# Substitutions in a nanobody designed against a bacterial DUF2914 protein

The starting design is a 118-residue nanobody (VHH) modelled against a bacterial DUF2914 domain-containing protein, mainly along the strand and loop near one exposed tryptophan. All structures and outcomes here are computational predictions, untested by experiment. Residues are numbered sequentially along each chain, without an antibody numbering scheme.

Target sequence: MRTYWSASLLVGAAIVFVSATARAQDPTQAGTAKAAATVEVSVGTAVADHAITGAAESFPKGTAKLFCLSKVTDAADTEIEHVWYKGDAEQGRVKLKVGGSPWRTYSSKTLGTDASGDWRCDVVQDGKVLQSVKFKVE

Starting nanobody: QVQLQESGGGLVQAGGSLRLSCAASAALSRFFAVGWYRQAPGKERAAAAAAWIDGETYAADSVKGRFTISRDNAKNTVYLQMNSLKPEDTAVYYCAAHDLPDPRYEYWGQGTQVTVSS

In CDR1, F32 rests against target V47, L69 and R104 through Y106. Binder A47, A50, W52 and Y58 surround target W103. In CDR2, D54 and E56 form salt bridges with target R104, and E56 also reaches target K71. CDR3 lies beside target Y106.

## 1. L100->A and P101->T

In CDR3, L100 touches target V47 and makes a backbone hydrogen bond to target Y106, which P101 only grazes. The mutant is a better predicted binder and is carried forward.

The pose shifts, and the V47 contact and E56's bridge to target K71 are lost. A100 keeps its hydrogen bond, while T101 and D99 add backbone bonds to target K65 and Y106, respectively. A less constrained loop may settle more easily along the strand, though neither substitution is tested alone.

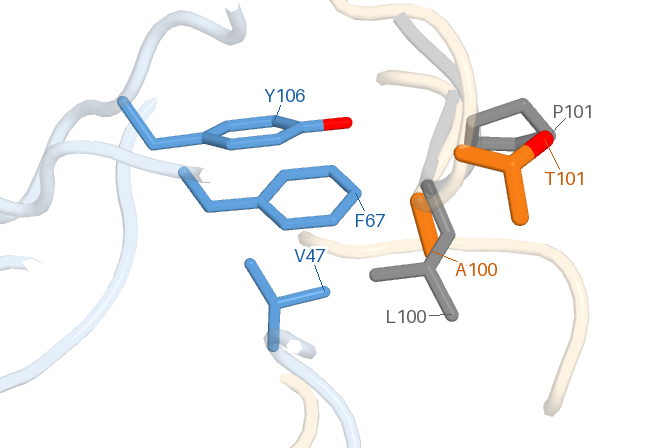
L100->A and P101->T near target V47, F67 and Y106, with old side chains gray, new ones orange and target residues blue. The close-ups each come from a single predicted structure, whose polar contacts are dashed; the text follows the consensus of the predictions, so the two can differ.

## 2. D54->A

In the best design so far, D54 of CDR2 lies against target H50. Predicted binding is much weaker with alanine. The model cannot place the mutant reliably, suggesting that the carboxylate matters near target H50 and R104.

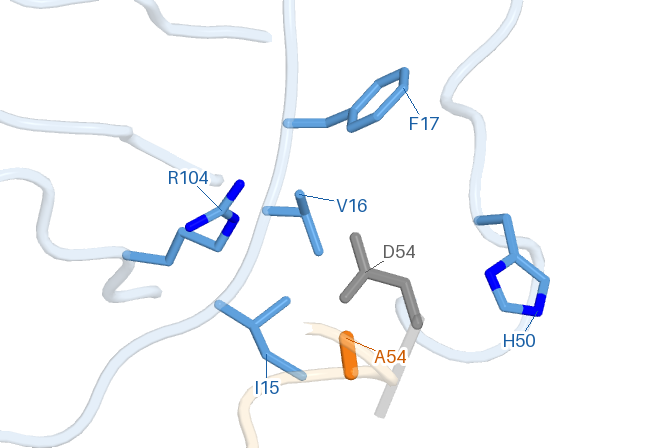
D54->A overlaid on the earlier pose, near target H50 and R104.

## 3. D54->T

Threonine now replaces the same aspartate beside target H50. The calculation strongly disfavors it. Placement is again uncertain, so a small, neutral polar group seems no substitute for aspartate.

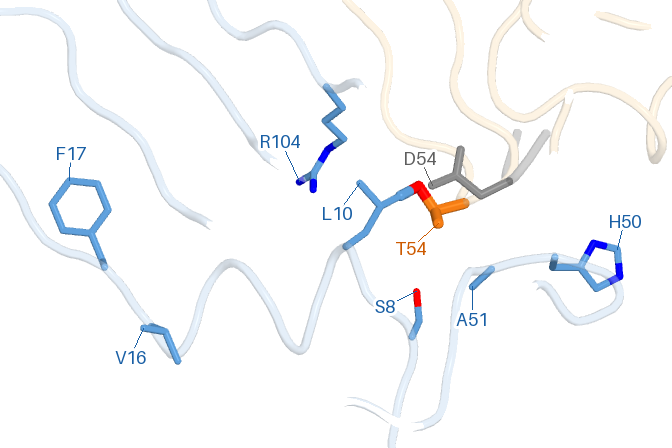
D54->T with target H50, A51 and R104.

## 4. D54->Y and H98->Y

Tyrosines replace D54, next to target H50, and CDR3's H98, which touches target Y106. This mutant is a far poorer predicted binder. No dependable complex emerges. Losing D54 could suffice, leaving the effect of Y98 unknown.

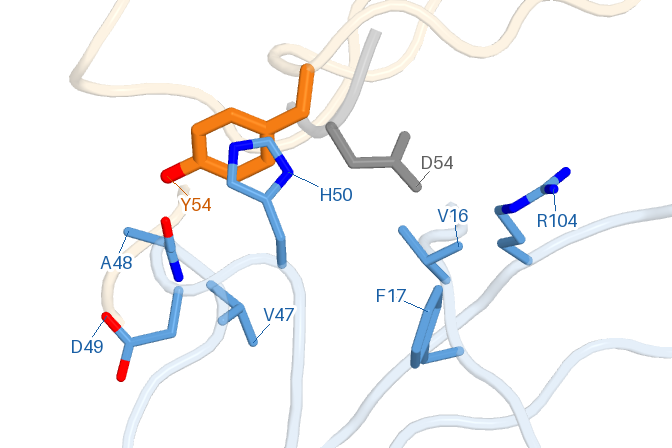
D54->Y overlaid on the earlier pose, near target D49, H50 and R104.

## 5. A33->R

A33 in CDR1 has no consistent contact with the target. Arginine is favored by the calculation, and this mutant becomes the best design so far.

R33 lies against target W103 and hydrogen-bonds to the backbone of target R104, while E56 regains its bridge to target K71. Arginine probably suits the site because its long side chain can cover an aromatic ring while donating a hydrogen bond.

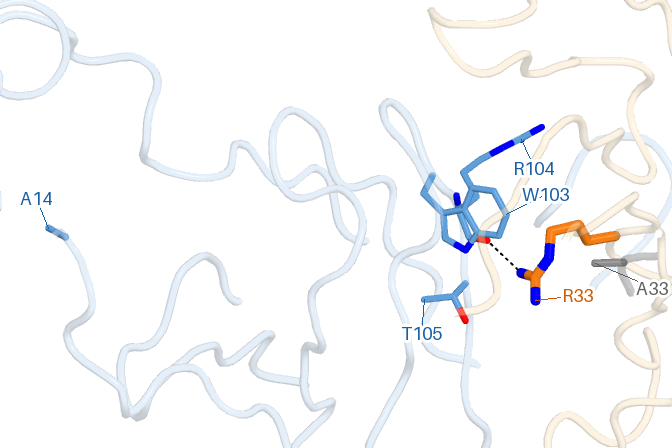
A33->R with target W103, R104 and T105.

## 6. A100->P and Y105->R

A100 bonds to target Y106 through its backbone, whereas binder Y105 makes no lasting contact. Predicted binding becomes much weaker.

P100 keeps that bond and touches Y106, and R105 finds no partner. However, D99 and T101 lose backbone bonds to target Y106. Proline may distort the loop, but its effect cannot be separated from the arginine's.

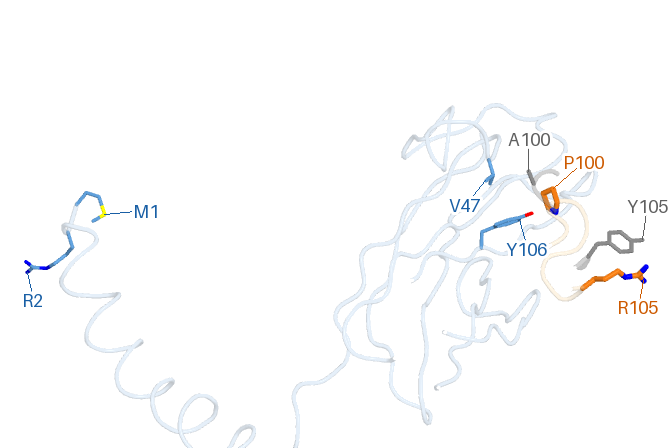
A100->P and Y105->R with target V47 and Y106.

## 7. F32->D and H98->Q

F32 sits among target V47, L69 and R104 through Y106, and H98 also meets Y106. The pair of substitutions is heavily disfavored by the calculation. The binding position is unresolved. Putting a charge on a largely nonpolar patch is a plausible cause, although Q98 may contribute.

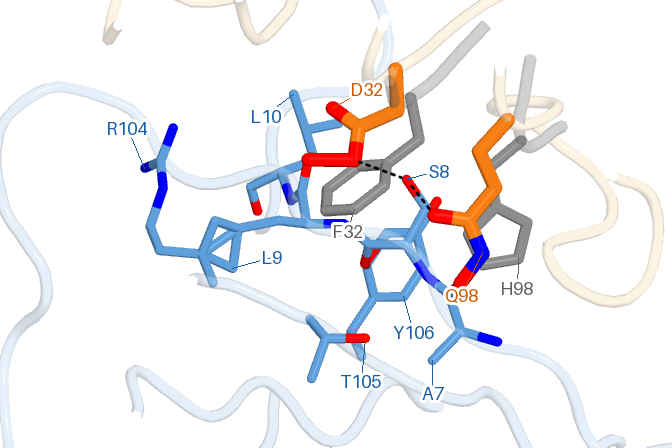
F32->D and H98->Q with target R104, T105 and Y106.

## 8. D54->E and E56->Q

Here D54 touches target H50, both acids pair with target R104, and E56 also pairs with target K71. The result is a much poorer predicted binder, with no trustworthy pose. Lengthening one acid and neutralizing the other may disrupt the salt bridges.

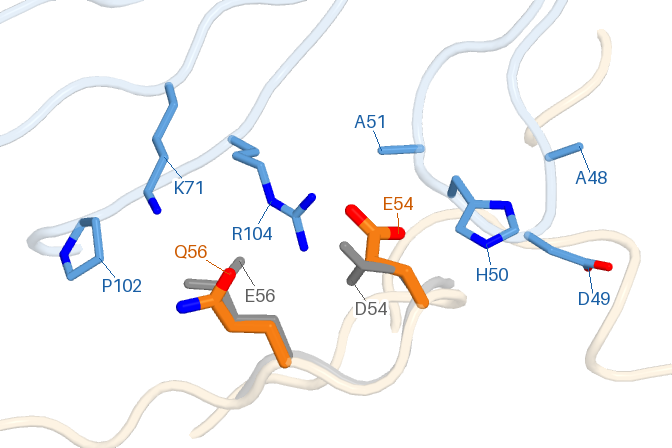
D54->E and E56->Q overlaid on the earlier pose, near target H50, K71 and R104.

## 9. R33->E and A100->L

R33 contacts target W103 and the R104 backbone, while A100 bonds to target Y106. Predicted binding is far weaker for this mutant.

L100 keeps its bond and recovers the contact with target V47. E33 still touches W103 but loses the bond to R104, as expected for a side chain lacking a donor. E56's bridge to target K71 also disappears. Either substitution could contribute.

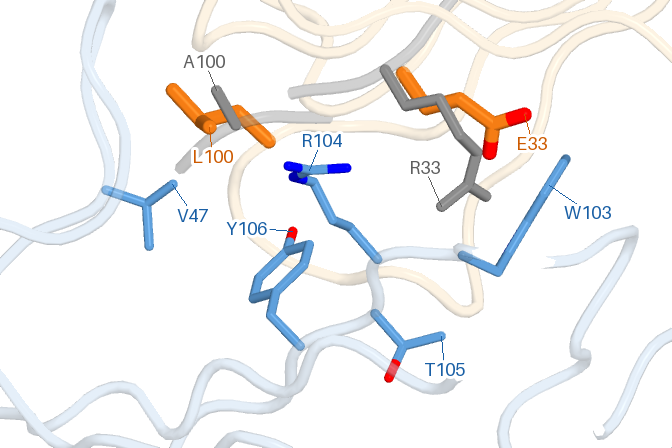
R33->E and A100->L with target V47, W103, R104 and Y106.

## 10. R33->Y and I53->L

This mutant changes R33, which engages target W103 and R104, and CDR2's I53, which touches target A48. The calculation disfavors it by a wide margin.

The pose moves, and L53 meets target D49 instead. Y33 retains the W103 contact without the hydrogen bond, a possible source of the decline.

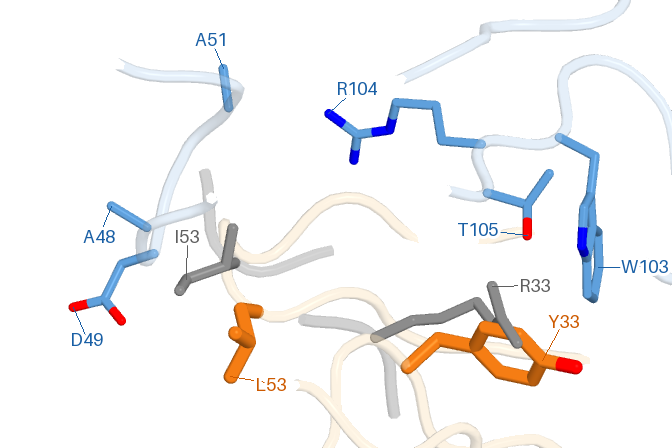
R33->Y and I53->L with target A48, D49, W103 and R104.

## 11. R33->Y

Only R33, the partner of target W103 and the R104 backbone, is replaced. Predicted binding is again much weaker.

Y33 touches W103 but makes no bond to R104, and a new salt bridge between binder E106 and target K97 does not compensate. This isolates position 33 and suggests that covering the tryptophan is insufficient.

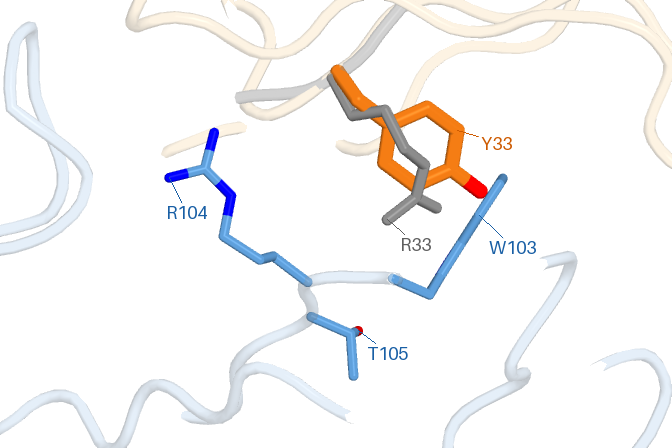
R33->Y with target W103, R104 and T105.

## 12. R33->I and Y105->K

R33, against target W103 and R104, is changed together with binder Y105, which has no steady partner. The mutant is a far poorer predicted binder.

In a shifted pose, I33 touches W103 but cannot supply the side-chain hydrogen bond, and K105 stays unengaged. Binder Y37 and H98 lose contact with target W103 and Y106, respectively. This fits a need for arginine at 33, though K105 may share responsibility.

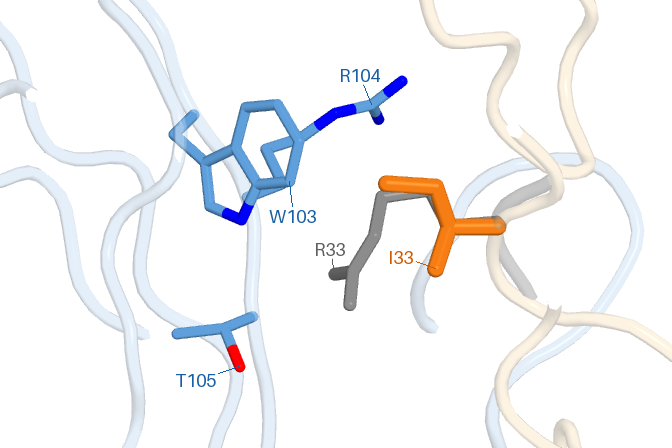
R33->I with target W103, R104 and T105.

## 13. Y58->T and P103->E

Y58 in CDR2 lies against target G100, S101 and W103, and P103 in CDR3 against target Y106 through S108. Predicted binding is stronger, and both substitutions are kept.

T58 hydrogen-bonds to the backbone of target P102. E103 bonds through its backbone to target Y106 and also bonds to target S108, including its backbone. D102 gains a backbone bond to Y106 as A100 loses one, and T101 gains one to target K65. Removing proline frees a backbone NH, which may help strand pairing, but credit cannot be divided between the substitutions.

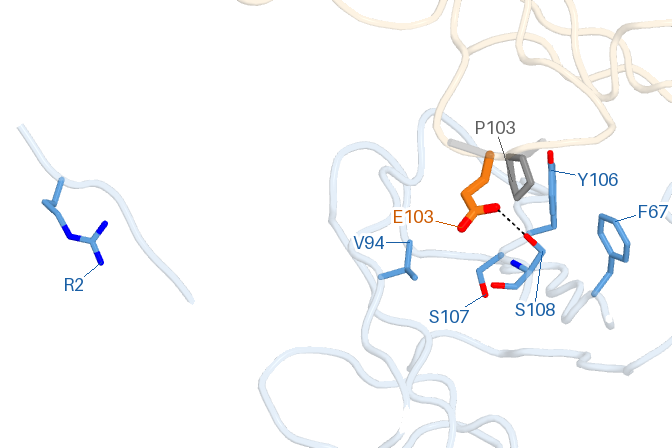
P103->E with target Y106, S107 and S108.

## 14. F32->L and R33->Y

F32 covers the patch around target V47 and L69, and R33 engages target W103 and R104. The calculation strongly disfavors this combination and yields no reliable arrangement. Tyrosine at 33 is already costly alone, so leucine's effect remains unclear.

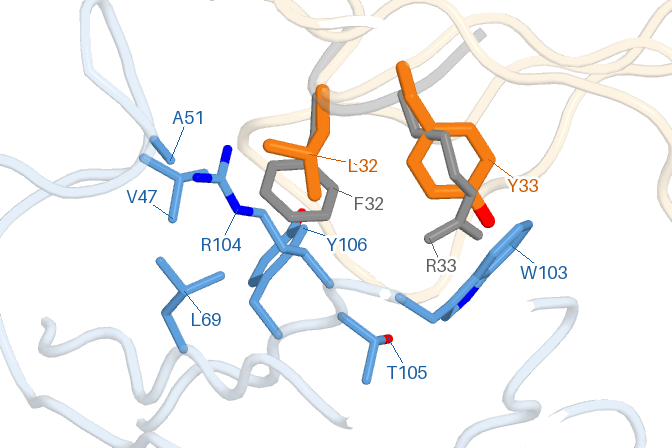
F32->L and R33->Y overlaid on the earlier pose, near target V47, L69, W103 and R104.

## 15. T58->R and D99->I

T58 bonds to the backbone of target P102, and D99 uses its own backbone to bond to target Y106. Predicted binding is much weaker. The mutant's placement is too uncertain for contacts to explain why.

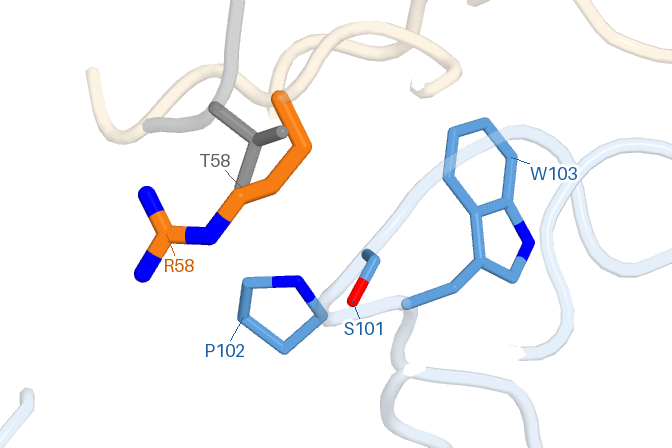
T58->R with target S101, P102 and W103.

## The resulting design and the target's preferences

The best design overall is mutant 13, carrying A33->R, Y58->T, L100->A, P101->T and P103->E. It is a far better predicted binder than the start, with a confidently modelled interface.

Final nanobody: QVQLQESGGGLVQAGGSLRLSCAASAALSRFFRVGWYRQAPGKERAAAAAAWIDGETTAADSVKGRFTISRDNAKNTVYLQMNSLKPEDTAVYYCAAHDATDERYEYWGQGTQVTVSS

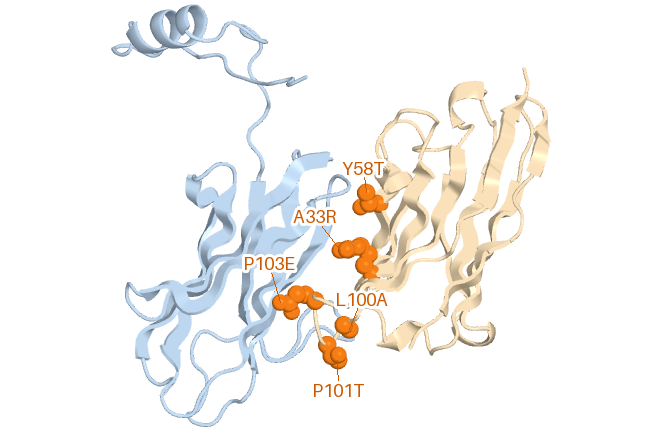
The final complex, with the target pale blue, the binder pale orange and side chains that differ from the start as orange spheres.

The predictions favor a binder built around the target strand from W103 to S108. Arginine at binder position 33 covers target W103, alongside binder W52, and bonds to the R104 backbone. Aromatic F32 occupies the nonpolar patch at target V47 and L69, while acidic D54 and E56 pair with the basic patch at target R104 and K71. Small, polar T58 reaches target P102, and CDR3, with A100, T101 and E103, makes main-chain hydrogen bonds around target Y106.

The clearest changes to avoid are replacing D54 or R33. Changes at 32 and 56, and proline at 100, are also disfavored, but only in combination with other substitutions, so that evidence is less direct.